Scientist: The surface this antibody Fv covers is a helix, a neighbouring strand and nearby loops of a HicB-like antitoxin domain-containing protein from Planctomycetota.

The target sequence is: MQTFTVTIAKGEKFYIAQCKEHSNCFTQGKTIEEAIHNIKEVIELILEIKKPKIKVVLKEALVNAL

The starting binder is: VH: EVQLVQSGAEVKKPGESLKISCKGSGYTDANQYTGWVRQMPGKGLEWMGIILPFSNAMRYSPSFQGQVTISADKSITTAYLQWSSLKASDTAMYYCARRRLHKTDHKSFLWGQGTLVTVSS VL: DIVMTQTPLSSPVTLGQPASISCRSSQSIEDDDGKQYLSWLQQRPGQPPRLLIYEDSNRASGVPDRFSGSGAGTDFTLKISRVEAEDVGVYYCMQYDQAPYTFGGGTKVEIK

Predicted complex (target, then binder):
């Protein structure tokens, strides 16, 4: 149903995944893939939505570095 | 060995406030969450709510929403369960349980030793 | 919420004899990865819960092999092949497939 917007940014040691629609739903991962997996589980736990649909948006600096 | 250590037993009167704690020993990381579980005398386990300390995100079971406050400290090592005004019906054993995000990580599922809360006139 | 129904409520067992505990979920708890996210917990008298079985059939570290878990569809079973005195306590199933995670009502195992 609802698609959640998740921004991924590079922090000092970890990638940070932030759910735009719920500011307290954010987490981190050692890789982009881990950060995506973790934020889906955060949304599942906090919003009680199984298999949430997400749209991933990479921050400009991260896109340029890839 | 990773363990959860809870604060000691409490004897309280109705109307008093209380804050109990659950501290992780050993390794802790930002990808964990802590749940609080009530066990009333002679009864089973019931989920109260969870917190992800890293983001301070939380979810309460509907029957506990507005009845307690779940929180965590900035170091993400300690979670708290708090009442602003205790009732005799709050007499129970309270456990914390911790899991790491990524539910296939079975080694991360840990339980604290429990905190007995007794509320009587 | 997924309702977990345990039977029996009490299981008195002669020392050395088997015990069998059933847990039924109100809906499937199998994830897309083919795993069934069902745990069995043991609570000995006066102690906190302890993880026995995860993913319906895998023993946690340090759990004796007399404990085994299995599941089919929505029906799950914990078996103790030969009950020992230290196995006295209450056993709970818990699903962790879909939040909110939920517990069964518990089964008391006791020596008769």

Colleague: All structures and effects of edits here are computed, not measured. Numbering runs sequentially along each chain, without an antibody scheme. Each round edits the incumbent, the best design so far.

Scientist: True or false: light-chain A99G costs some binding.

Colleague: False; predicted binding improves, and the edit stays. In CDR-L3, alanine rests against target Leu45 and Glu48, whereas glycine only grazes Glu44 and Glu48. Light-chain Asp31 also loses its salt bridge to target Lys50, so the contacts don't explain the gain.

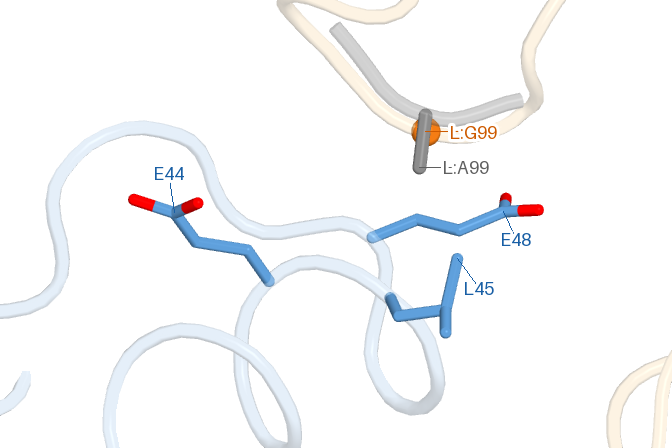
Light-chain A99G, with the old side chain gray, the new orange, and target Glu44, Leu45 and Glu48 blue. The close-ups each come from a single predicted structure, whose polar contacts are dashed; the text counts only contacts that most of the models share.

Scientist: Does heavy-chain A57M raise, lower or preserve binding?

Colleague: It lowers predicted binding. This CDR-H2 residue keeps target Asn24 and Ile46 and adds Cys25, but heavy-chain Ser55 loses its hydrogen bond to the target's Asn24 backbone. The longer side chain may disturb the loop.

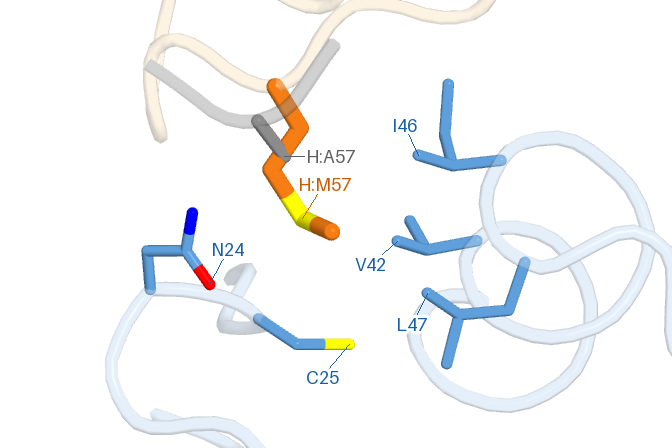
Heavy-chain A57M with target Asn24, Cys25 and Ile46.

Scientist: Explain what light-chain G99F does.

Colleague: It greatly impairs modelled binding. Phenylalanine reaches target Leu45, but the pose shifts: heavy-chain Tyr33 leaves that leucine, and heavy-chain Asn31 leaves target Gln28. The ring is probably too bulky here.

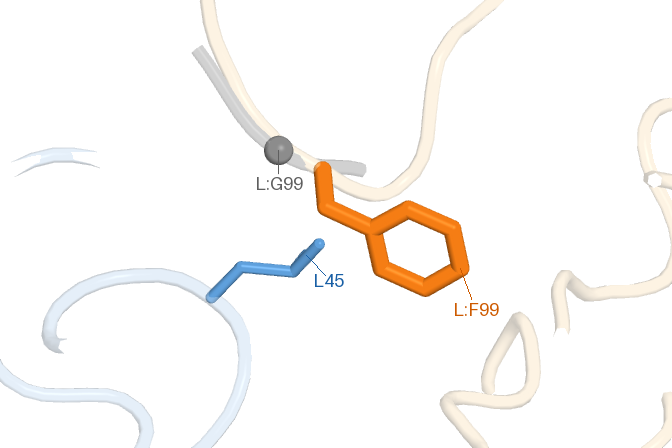
Light-chain G99F beside target Leu45, with the old binder laid onto the new pose.

Scientist: How does binding shift, if at all, with heavy-chain F54V?

Colleague: Downward, in the prediction. The CDR-H2 phenylalanine lies across target strand residues Phe26, Thr27 and Gln28. Valine merely brushes Phe26, apparently too short to cover the strand.

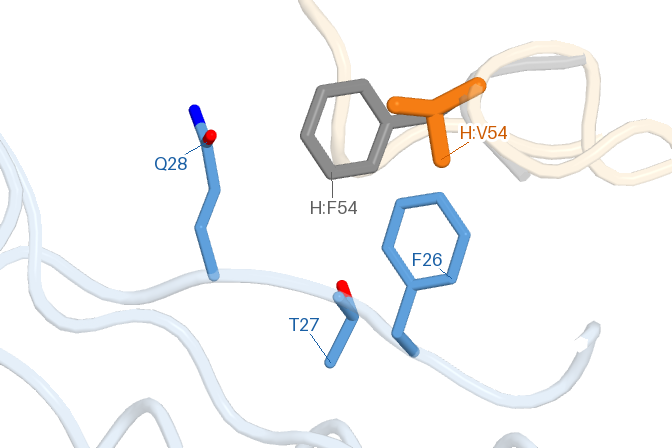
Heavy-chain F54V with target Phe26, Thr27 and Gln28.

Scientist: Suppose heavy-chain Y33F is present. Is the binder poorer?

Colleague: No, it is predicted to be better, and becomes the incumbent. Either CDR-H1 ring touches target Leu45. Shedding the hydroxyl may suit that nonpolar neighbour, though the contacts show no clear cause. Light-chain Asp1 also ends up near the like-charged target Glu48.

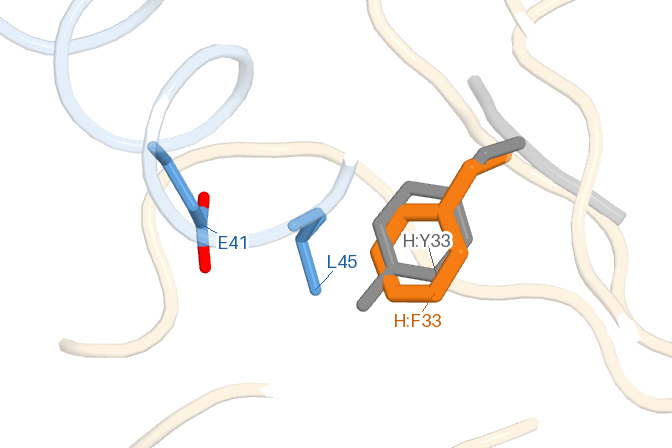
Heavy-chain Y33F with target Glu41 and Leu45.

Scientist: True or false: heavy-chain H102G costs binding.

Colleague: False; predicted binding is retained, and the incumbent stands. This CDR-H3 position loses its packing against target His37 but keeps its backbone hydrogen bond to target Glu41, which needs no side chain.

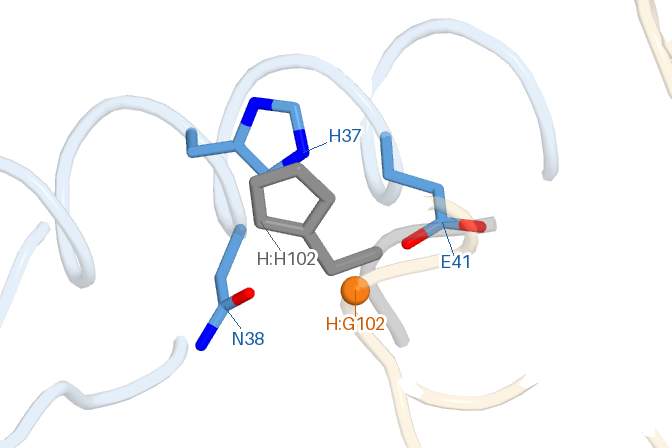
Heavy-chain H102G with target His37, Asn38 and Glu41.

Scientist: On this incumbent, does heavy-chain A57M raise, lower or preserve binding?

Colleague: It again lowers computed binding. Methionine gains target Cys25 while the bond from heavy-chain Ser55 to target Asn24 disappears, just as before.

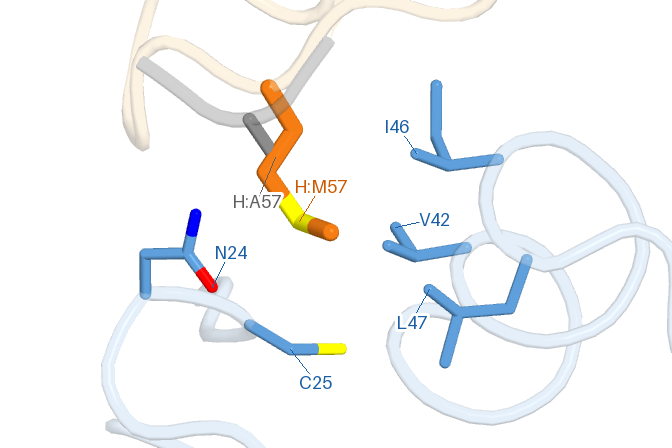
Heavy-chain A57M with target Asn24, Cys25 and Ile46.

Scientist: What does heavy-chain A57W do?

Colleague: It severely impairs predicted binding. No reliable pose emerges, so I can only infer that tryptophan overfills alanine's place beside target Asn24 and Ile46.

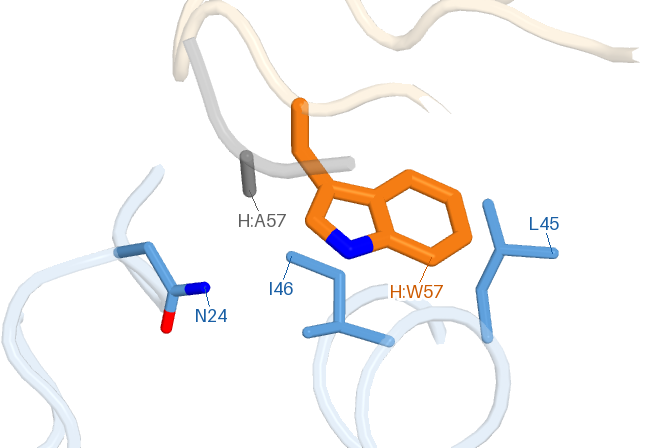
Heavy-chain A57W with target Asn24, Leu45 and Ile46.

Scientist: Can you tell me how binding shifts with heavy-chain A57N?

Colleague: Modelled binding falls. Asparagine keeps alanine's partners and adds hydrogen bonds to target Asn24, but heavy-chain Ile50 and Ala30 lose target Ile46 and Gln28, respectively. The new bonds may not repay the lost packing.

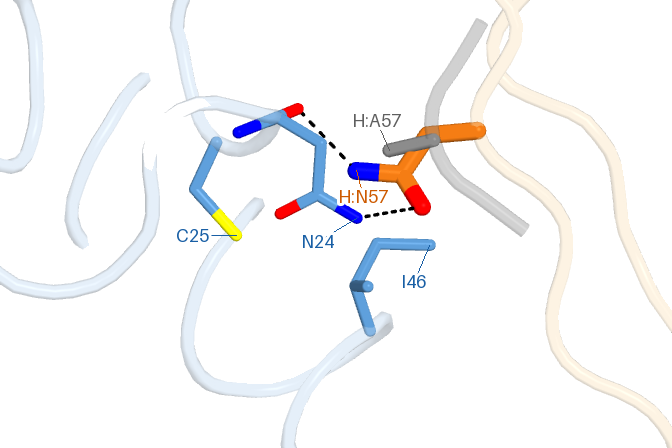
Heavy-chain A57N with target Asn24, Cys25 and Ile46.

Scientist: Suppose the edit is heavy-chain F54H. Is the binder poorer?

Colleague: No, it is predicted to be about as good, and the incumbent stays. Histidine gives up target Thr27 and Gln28 but still lies against Phe26 and hydrogen-bonds to its backbone, which may compensate.

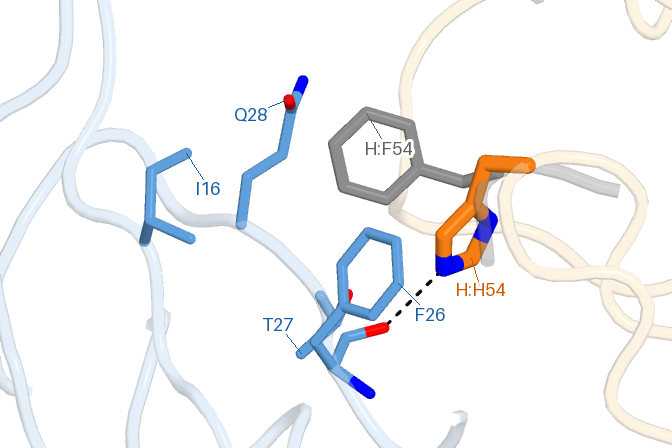
Heavy-chain F54H with target Phe26, Thr27 and Gln28.

Scientist: True or false: light-chain G99N costs binding.

Colleague: False; computed binding holds, though glycine stays. Asparagine adds hydrogen bonds to the target's Leu45 backbone and Glu48, perhaps offset by heavy-chain Ile50 losing target Ile46.

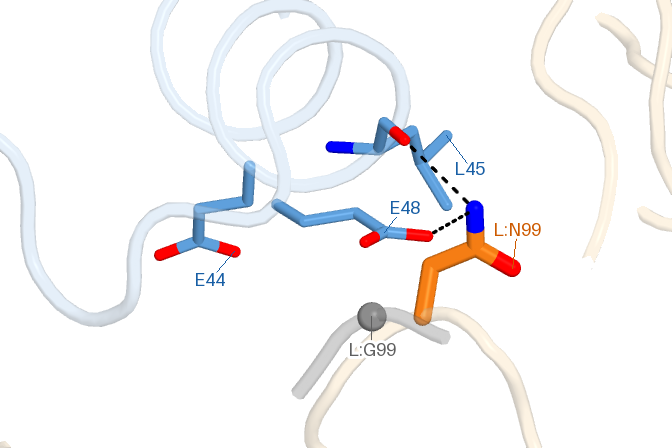
Light-chain G99N with target Glu44, Leu45 and Glu48.

Scientist: Indicate whether light-chain G99S raises, lowers or preserves binding.

Colleague: It preserves predicted binding, without displacing the incumbent. Serine sits against target Leu45 and Glu48 and bonds to the Leu45 backbone, while heavy-chain Ile50 again loses target Ile46. That backbone bond may be why serine and asparagine match glycine when alanine doesn't.

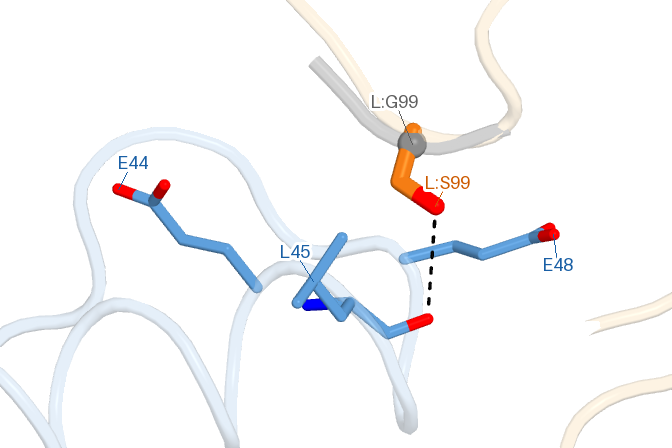
Light-chain G99S with target Glu44, Leu45 and Glu48.

Scientist: Explain the effect of heavy-chain A57L.

Colleague: It impairs modelled binding. Like methionine, leucine adds target Cys25 to alanine's contacts but costs heavy-chain Ser55 its bond to target Asn24, again suggesting crowding.

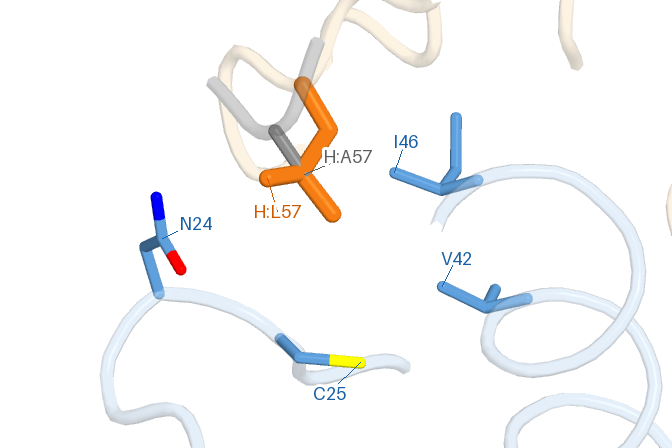
Heavy-chain A57L with target Asn24, Cys25 and Ile46.

Scientist: How does binding shift, if at all, with heavy-chain N31D/S55G/R59Y?

Colleague: Sharply downward in the prediction, with no trustworthy pose. In the incumbent, heavy-chain Asn31 hydrogen-bonds to target Thr27 and Gln28, heavy-chain Ser55 bonds to target Asn24, and heavy-chain Arg59 forms a salt bridge with target Glu48. This round replaces all those polar anchors together, so no single edit can be blamed.

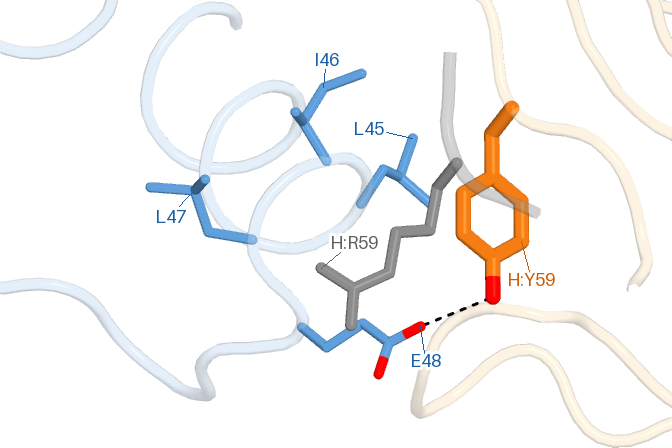
Heavy-chain R59Y with target Leu45, Ile46, Leu47 and Glu48.

Scientist: Suppose heavy-chain L52D is present. Is the binder poorer?

Colleague: Yes, it is predicted to be far poorer. The CDR-H2 leucine nestles against target Val42 and Ile46, which aspartate hardly reaches. Heavy-chain Ile50 and Leu101 also lose contact with that pair. A charged group probably pays heavily for shedding water beside this hydrophobic patch.

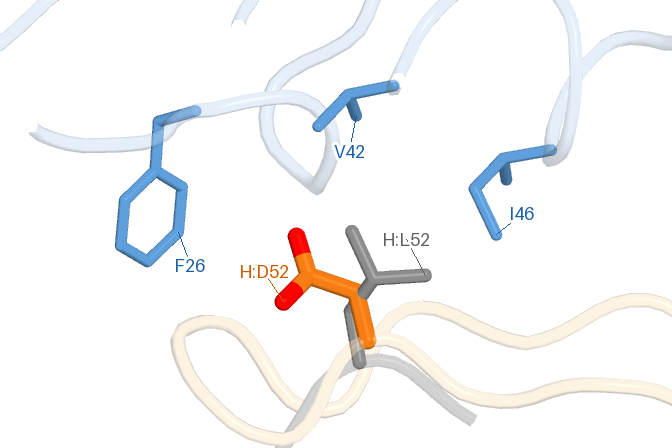
Heavy-chain L52D with target Phe26, Val42 and Ile46.

Scientist: True or false: heavy-chain L52Y/A57M/R99K costs binding.

Colleague: False; predicted binding improves, making this the incumbent. Tyrosine keeps leucine's contacts with target Val42 and Ile46 and adds a hydrogen bond to Thr27. Methionine extends alanine's reach to target Cys25, Val42 and Leu47, and this time the heavy-chain Ser55 bond survives. Lysine, in CDR-H3, retains arginine's salt bridge to target Glu41.

Heavy-chain Phe33 also touches more of the helix, although heavy-chain Leu101 and His102 lose some contacts there. The accompanying edits may help methionine fit, but this round isolates none of them.

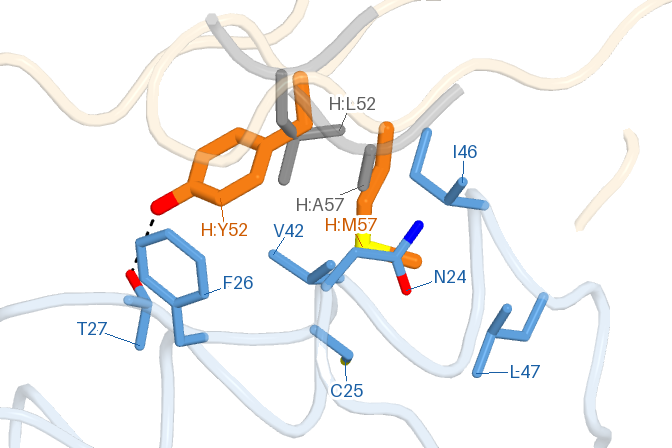
Heavy-chain L52Y/A57M with target Asn24, Cys25, Thr27, Val42, Ile46 and Leu47.

Scientist: Does heavy-chain F54Y/M57R with light-chain D32E raise, lower or preserve binding?

Colleague: It greatly lowers predicted binding. Tyrosine keeps the strand contacts and adds a hydrogen bond to target Gln28, but arginine loses methionine's hold on target Cys25, Val42 and Leu47. The CDR-L1 edit trades a faint contact with target Lys51 for one with Lys40. Lost hydrophobic packing is a plausible cause, though the edits can't be separated.

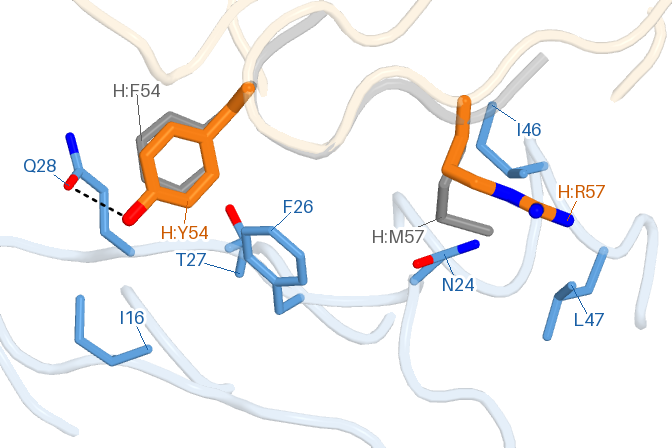
Heavy-chain F54Y/M57R with target Asn24, Phe26, Gln28, Ile46 and Leu47.

Scientist: Which design is best overall?

Colleague: The one carrying light-chain A99G and heavy-chain Y33F/L52Y/A57M/R99K. It is predicted to bind far better than the start, with a confidently modelled interface.

Its sequence is: VH: EVQLVQSGAEVKKPGESLKISCKGSGYTDANQFTGWVRQMPGKGLEWMGIIYPFSNMMRYSPSFQGQVTISADKSITTAYLQWSSLKASDTAMYYCARKRLHKTDHKSFLWGQGTLVTVSS VL: DIVMTQTPLSSPVTLGQPASISCRSSQSIEDDDGKQYLSWLQQRPGQPPRLLIYEDSNRASGVPDRFSGSGAGTDFTLKISRVEAEDVGVYYCMQYDQGPYTFGGGTKVEIK

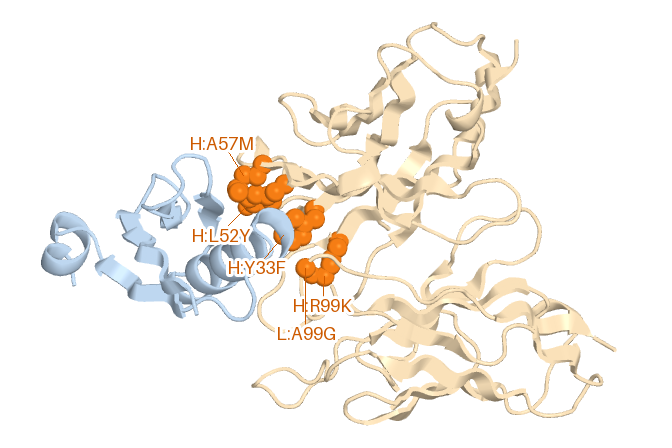
The final complex, with the target pale blue, the binder pale orange and side chains that differ from the start as orange spheres.

Scientist: What does this target want from a binder?

Colleague: The predictions favor hydrophobic cover over target Val42, Leu45 and Ile46, supplied by heavy-chain Phe33, Ile50, Tyr52 and Met57. Beside target Phe26, they favor a ring at heavy-chain position 54, either phenylalanine or histidine. Around that core, the best design keeps hydrogen bonds from heavy-chain Asn31 and Ser55, and pairs heavy-chain Arg59 and Lys99 with target Glu48 and Glu41. Light-chain position 99 does best with glycine or a small hydrogen-bonding residue.

They disfavor phenylalanine at that light-chain position, aspartate at heavy-chain 52 and valine at heavy-chain 54. Every lone enlargement tried at heavy-chain 57 lowers predicted binding, so methionine there is favored only in the company of heavy-chain L52Y/R99K.